# Nanobody design against a Micrococcales ribonuclease P protein

Target, the ribonuclease P protein component from Micrococcales: MVVVQMRTHSMTDPGPTRVGFVVSKAVGDAVTRNRVKRILRHAVAARLSQIGEGQDIVIRALPSASHGVSTTGSRRLRAEVDTLLDRVCESSPSRPSPLVSR

Starting nanobody (both chains are numbered sequentially, with no antibody scheme): QVQLQESGGGLVQAGGSLRLSCAASGTIFSIDLMGWYRQAPGKEREFVATIFSDRDITYADSVKGRFTISRDNAKNTVYLQMNSLKPEDTAVYYCAVLSNDPDYASLSRFYWGQGTQVTVSS

Folding the sequences together gives this model.
């Protein structure tokens, strides 16, 4: 239902992470697209700490994401987005945890 | 370029209250999401609460009913009212925003604040 792509910025001055939400007209009308985009926004919001800085992330809704407006479809869409976000964050070139307390 | 300034952290006894503020400044077009995240010593940074420009609010289960997020869009400021604080709430609290990109309508830029310490003693 979705594609997630992440690219790390230049090493010397990465700047802020950029997040793109691409919900094409093939997904549906404006009401449908807004509902799908809301699900994607919430999924990113829950994972902002894992994404970090210096990344470009694009989340593209495929036409089948239109199923995400139903109760069952919205849970499946969210679960798919969460899985993909976790996967791209795991393959991040990030270094070991920065902070050790106690 | 967006700068975030958190304030309102400190030391408080269990059962007490604190109010965090975070003001966004700099080159701002519009802010879609404002939120609070926290990182306890030795743990990963975790989601606490978010509020979108259309006033859609989400809380982490661990703070629901005790914390209240709000925003003042005219001041580009987000607040976190924290009541009934527990020692488990001890963390550095980070403000975050997604600011819409002026040049690319489908993109948003994500910024973190520097963090403010909240310590809840038992």

Every structure and binding outcome described here is a computational prediction, not a measurement.

## CDR3 along the target's strand, and the nearby arginines

The first candidate combined D32->N in CDR1 with S106->N in CDR3. D32 had formed a salt bridge with the target's R41, and S106 a backbone hydrogen bond with the target's F21. Predicted binding was improved, and the pair was carried forward as the running best. N106 kept the backbone bond, while N32 had no lasting contact with the target. The salt bridge was evidently dispensable in this combination, but the contacts did not explain the gain, and neither mutation could be credited alone.

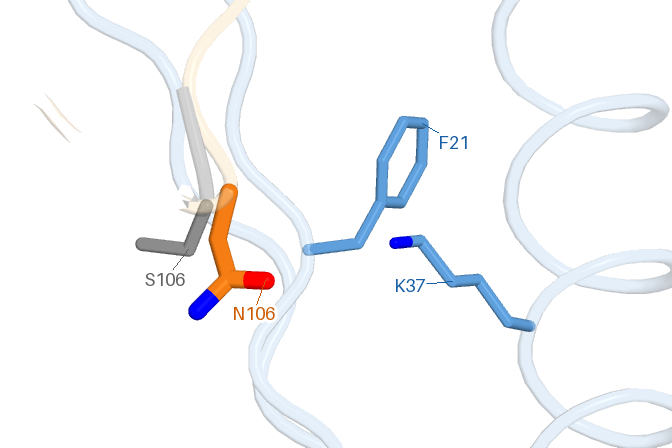
S106->N near the target's F21 and K37, with the old side chain gray, the new one orange and target residues blue. Throughout, dashed lines are the polar contacts of just the one model drawn; the text goes by what most predictions agree on, which may be fewer bonds.

Next came D54->E in CDR2 together with N106->A. D54 had formed salt bridges with the target's R38 and R41, and N106 held the backbone bond to F21. The candidate ranked lower and was dropped. E54 no longer engaged the target, A106 only grazed target residues V19 to F21, and the binder's R109 lay against the like-charged R18 of the target. Glutamate's extra methylene may have misplaced the carboxylate, though either mutation could have caused the loss.

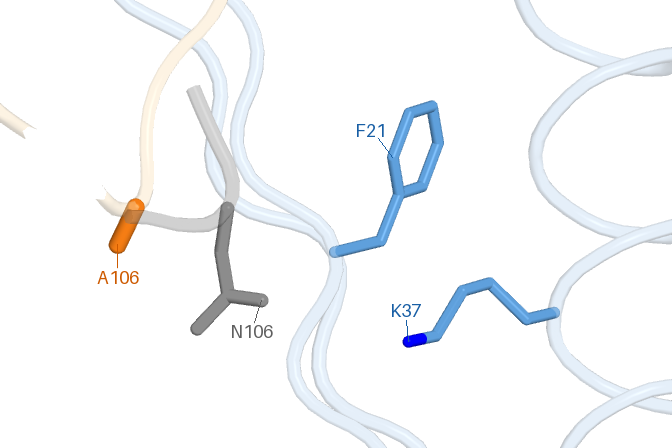
N106->A beside the target's F21 and K37.

R109->Y replaced a CDR3 arginine that rested against the target's P16. This was predicted to destabilize the complex, so R109 stayed. The tyrosine lay against the target's R18 instead, and the binder's N106 gained side contact with F21. Leaving P16 may have cost more than the ring recovered on the arginine.

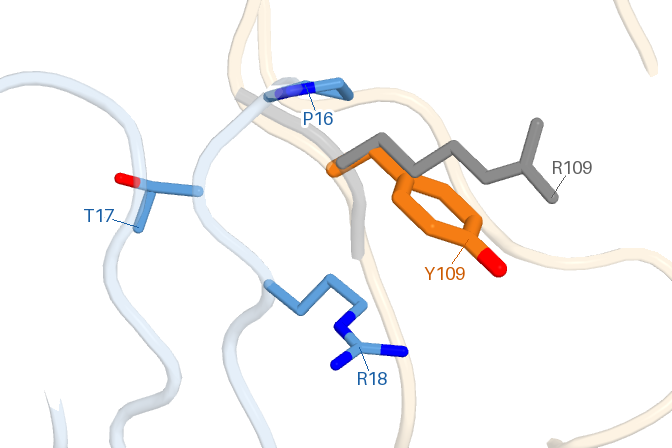
R109->Y with the target's P16, T17 and R18.

A105->P altered a CDR3 residue that had no persistent contact with the target. Predicted binding was essentially unchanged, and the mutation was not kept. Proline also stayed clear of the target, and the neighboring N106 lost its backbone bond to F21. That the bond could go without a penalty suggested it was not essential.

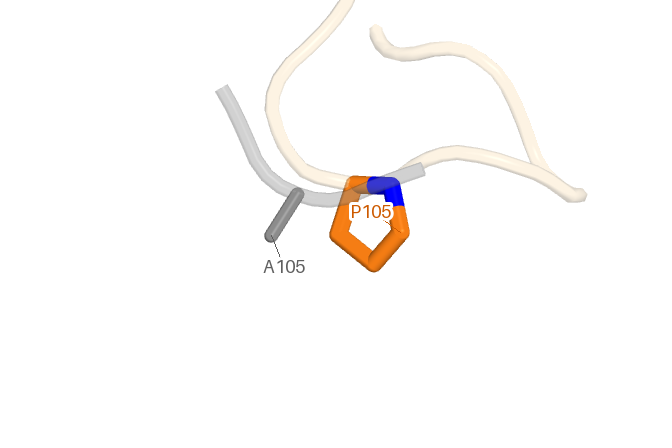
A105->P, with no target residue near enough to draw.

S108->F put a large ring on a CDR3 residue whose backbone was hydrogen-bonded to the backbone of the target's V19. The candidate ranked level with the running best, which stood. F108 preserved the bond and leaned on the target's F21, while the binder's L107 reached the target's R18. The added contact brought no predicted benefit, so this position probably contributed mainly through its main chain.

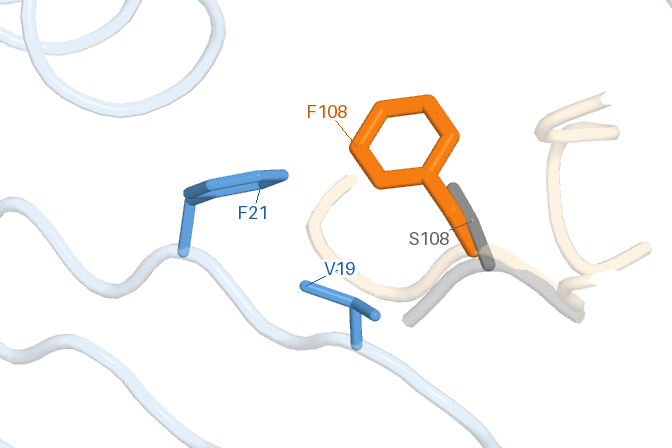
S108->F next to the target's V19 and F21.

## The target helix around H42, and the CDR3 loop

In CDR2, F52->Q exchanged a ring that lay across the target's R41 and H42 for a polar amide. The result was a predicted loss, and F52 was retained. Q52 touched R38, R41 and H42, hydrogen-bonding to the backbone of the first and to the other two. The binder's N32 and L33 also reached R41, and its T50 bonded to H42. Hydrogen bonds must repay the cost of shedding water, and these may have been worth no more than the ring they replaced.

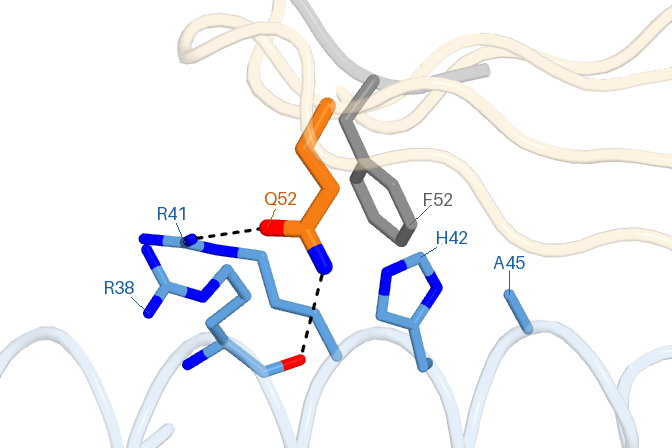
F52->Q among the target's R38, R41, H42 and A45.

N106->K placed a positive charge on the CDR3 residue that held the backbone bond to the target's F21. This candidate was expected to be a weaker binder and was set aside. K106 lost the bond and merely brushed the target's V19 and G20, although the binder's L107 gained contact with R18. Since the bond had already been lost harmlessly with A105->P, a likelier problem was a long, positive side chain near the target's K37.

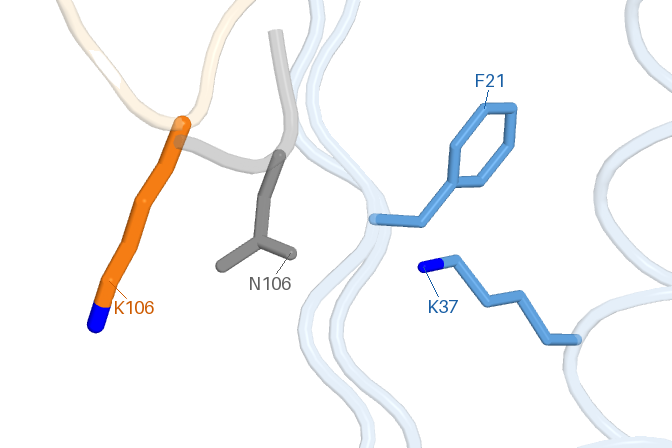
N106->K near the target's F21 and K37.

T58->Q lengthened a CDR2 residue that made only glancing contact with the target's H42. It was predicted to stabilize the complex and became part of the running best. Q58 lay against H42, hydrogen-bonded to its backbone and reached the target's R78 for another hydrogen bond. Glutamine's length probably brought it to partners that threonine could scarcely reach. Elsewhere, the binder's D56 settled against H42 and its L107 against R18, while the backbone bond from N106 to F21 disappeared.

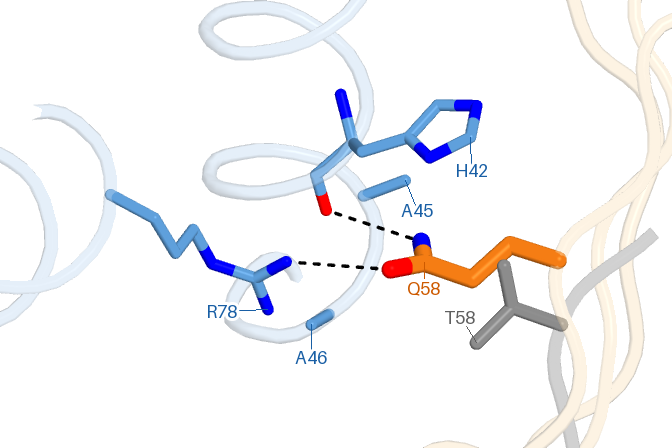
T58->Q with the target's H42, A45, A46 and R78.

A105->P was then tried in the design carrying Q58, where A105 still did not engage the target. Once again predicted binding held steady, and alanine stayed. Proline formed no lasting contact, so the loop appeared to tolerate its rigidity without profiting from it.

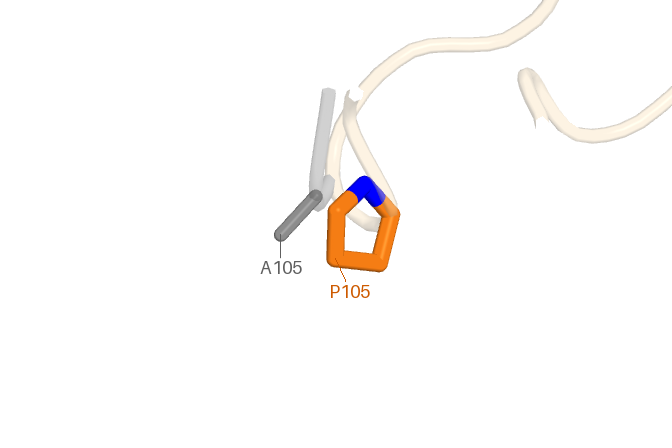
A105->P in the Q58 design, with no target residue within drawing range.

F52->Q was also repeated with Q58 present, again removing the ring from the target's R41 and H42. This time the candidate ranked about the same, and it was not adopted. Q52 made the same hydrogen bonds as before, and the binder's N32 and L33 gained contacts on the helix. However, D54 and D56 lost their salt bridges to R41, and T50 left the target's A45. In both backgrounds glutamine seemed to trade one kind of contact for another, at best breaking even.

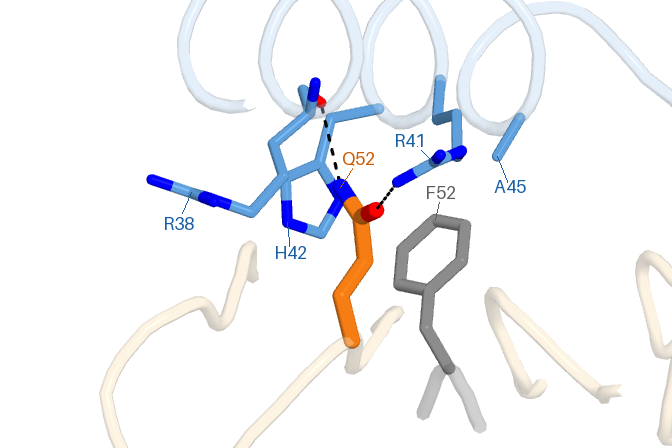
F52->Q in the Q58 design, beside the target's R38, R41, H42 and A45.

## Contacts with the target's V19, R41, H42 and P16

L98->I moved the branch point of a CDR3 side chain that nestled against the target's V19. The predicted loss was large, and leucine was kept. I98 had no sustained contact with the target. The binder's F110 now touched the target's V19 and V44, and its W112 touched L48, but L33 and T50 lost A45 and L107 lost R18. Isoleucine is about as hydrophobic as leucine, so the likely cause was shape: branching next to the backbone may have disturbed the fit well beyond this residue.

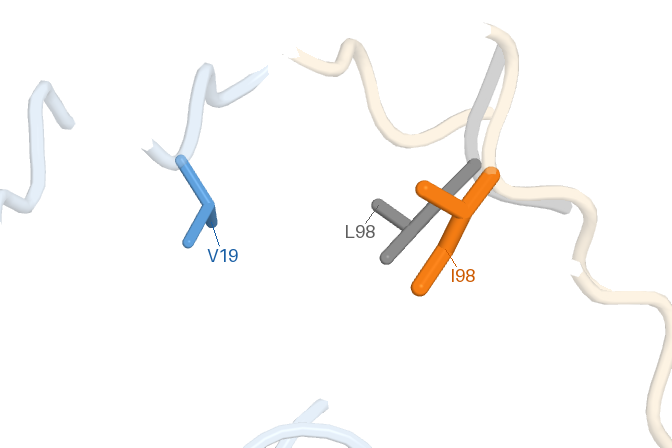
L98->I beside the target's V19.

D54->R reversed the charge of a CDR2 residue that formed a salt bridge with the target's R41. Predicted binding was reduced, and the running best stood. R54 stayed away from the target, and the binder's D56 lost its own bridge to R41. CDR3 contacts shifted too, with L98 leaving V19 and F110 exchanging T17 for V19 and V44. Repulsion from the helix's arginines was a plausible cause, beyond the simple loss of salt bridges.

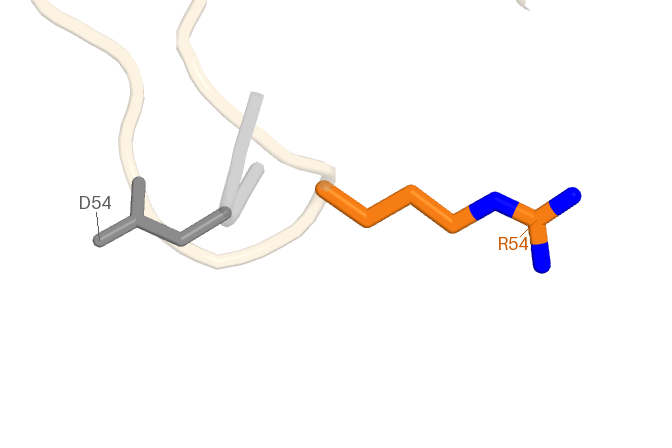
D54->R, with the old binder superposed on the new pose and no target residue close enough to draw.

I57->T made a CDR2 residue smaller and more polar where it only skimmed the target's H42. There was no appreciable predicted gain or loss, and the mutation was not carried forward. T57 remained just as peripheral, and the binder's D56 lost its close fit against H42. This side chain probably contributed little to the interface.

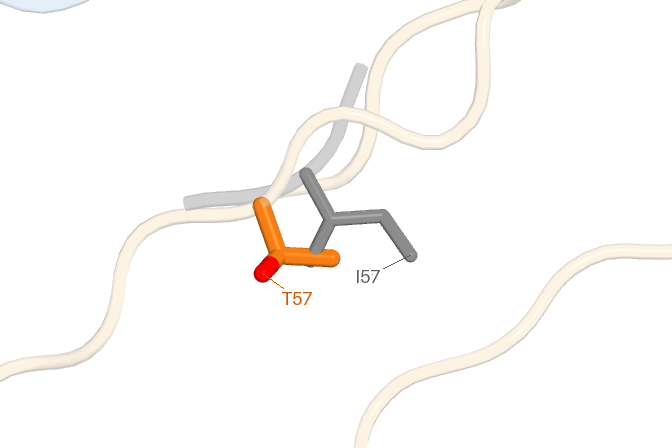
I57->T, with no target residue near enough to show.

Y111->V shortened a CDR3 residue that lay against the target's P16. The candidate ranked lower, so tyrosine remained. V111 no longer reached the target, and farther away T50 lost the target's A45 while D54 and D56 lost their bridges to R41. Aromatic rings sit well against proline, and valine was probably too small to replace that contact. As with R109->Y, leaving P16 accompanied a predicted loss.

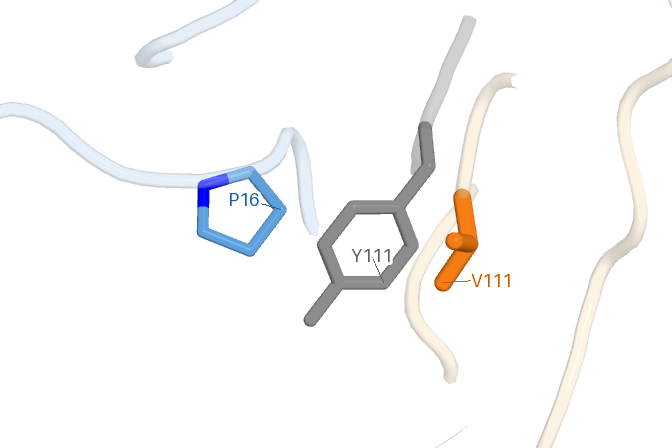
Y111->V and the target's P16.

## The patch at the target's L48, and the adjoining helix

F110->L replaced a CDR3 ring that touched the target's T17 and L48, at a position whose backbone also bonded to that of T17. The candidate was expected to be a stronger binder and took over as the running best. L110 kept all of these contacts, while the binder's R109 gained contact with the target's R18 and the framework residue W112 with L48. The smaller side chain may have let its neighbors settle closer while still covering the hydrophobic patch.

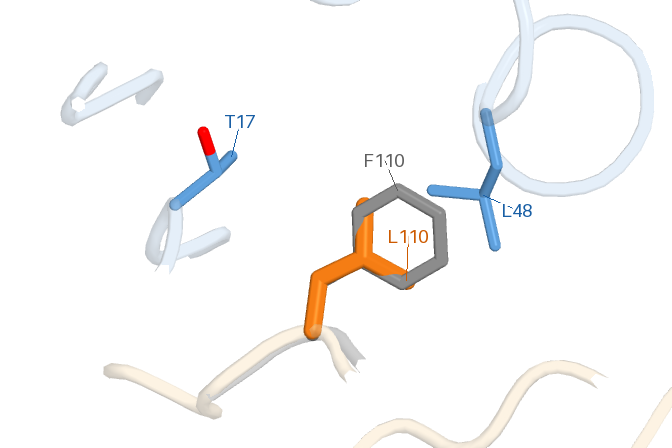
F110->L with the target's T17 and L48.

D54->N and L98->K were made together. D54 had formed a salt bridge with the target's R41, and L98 had been in contact with the target's V19 and L48. The candidate ranked far lower and was discarded. No reliable binding arrangement was predicted, so its contacts could not be read. Placing a lysine charge among hydrophobic residues was a likely problem, given how poorly even isoleucine had fared there, but the neutralized D54 may have contributed.

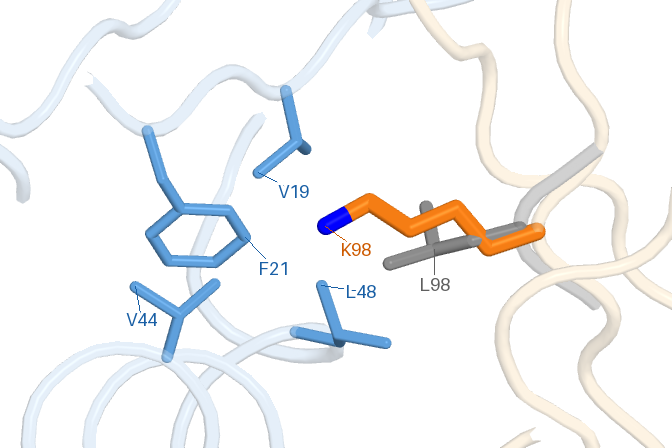
L98->K, with the variant superposed on the earlier design's pose, among the target's V19, F21, V44 and L48.

F52->Y added a hydroxyl to the CDR2 ring that covered the target's R41 and H42. Predicted binding was about the same, and phenylalanine stayed. Y52 remained against R41 and hydrogen-bonded to its backbone, but it no longer touched H42, and the binder's L33 lost the target's A45. The new bond may simply have offset the lost contacts.

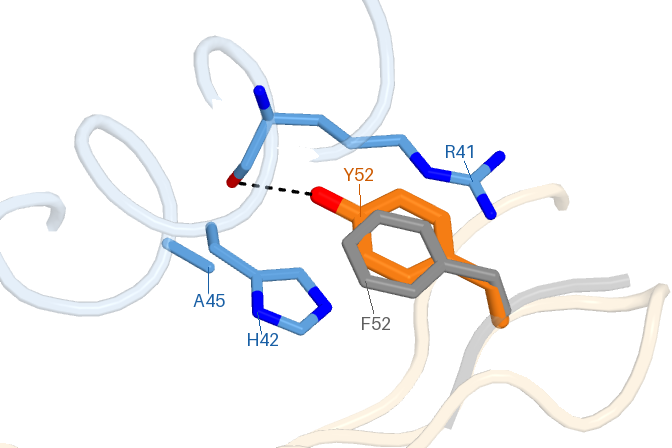
F52->Y near the target's R41, H42 and A45.

R109->T was combined with L110->M in CDR3. R109 had touched the target's P16 and R18, and L110 had touched T17 and L48 while bonding to the backbone of T17. The pair ranked alongside the running best and did not replace it. T109 kept P16 but not R18, and M110 reproduced leucine's contacts. The binder's F52 gained the target's A45, while L98 lost V19. Unlike tyrosine, threonine stayed on P16, which may explain why it was tolerated, although opposing effects of the two mutations could not be excluded.

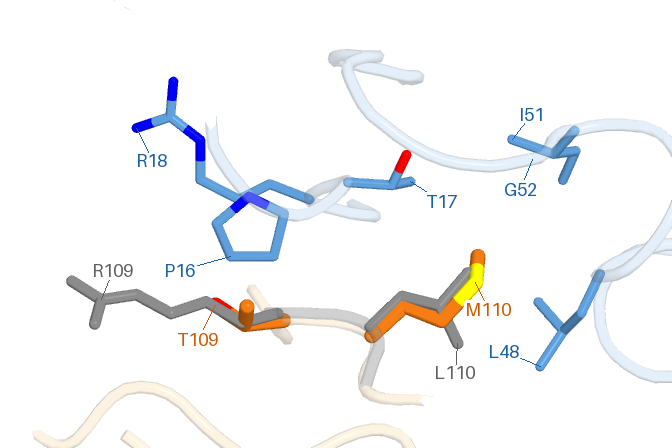
R109->T and L110->M with the target's P16, T17, R18 and L48.

## The resulting interface

The best design overall carried D32->N, T58->Q, S106->N and F110->L. It ranked far higher than the starting nanobody, and its interface was predicted with confidence.

Final nanobody: QVQLQESGGGLVQAGGSLRLSCAASGTIFSINLMGWYRQAPGKEREFVATIFSDRDIQYADSVKGRFTISRDNAKNTVYLQMNSLKPEDTAVYYCAVLSNDPDYANLSRLYWGQGTQVTVSS

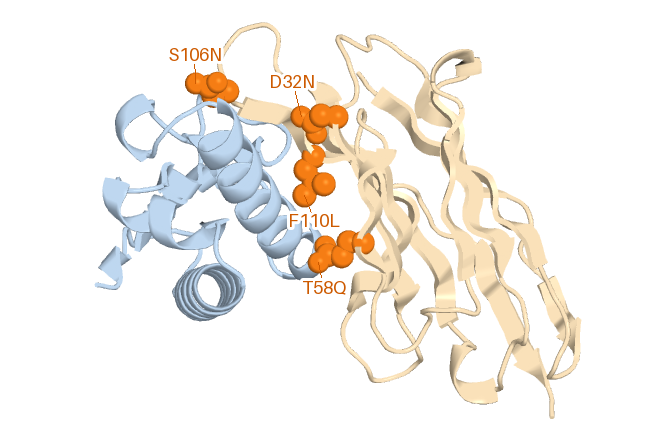
The whole final complex, with the target pale blue, the binder pale orange and side chains that differ from the start as orange spheres.

On the target's strand and the loop before it, the predictions favored backbone pairing, from binder residue 108 to V19 and from 110 to T17. They also favored keeping the target's P16 covered, with tyrosine at 111 and arginine, or possibly threonine, at 109. The hydrophobic patch at the target's V19 and L48 was best served by leucine at both 98 and 110, with methionine at 110 tolerated in a paired mutation. The binder's framework residues Y37, R45, F47 and W112 met the target from A45 to S49, but were never varied.

On the basic helix, the predictions favored aspartate at binder position 54 facing R41, beside the unvaried D56, which bridged to R38 and R41. Phenylalanine or tyrosine suited position 52, and glutamine at 58 supplied the reach to bond with H42 and R78. Asparagines at 32 and 106 were favored as a pair.

The predictions argued most strongly against replacing L98, even with isoleucine. They also disfavored positive charge at 54 or 106, tyrosine at 109 and valine at 111. The substitutions tried at 57, 105 and 108 made little difference, and extra hydrogen bonds at 52 brought no predicted gain.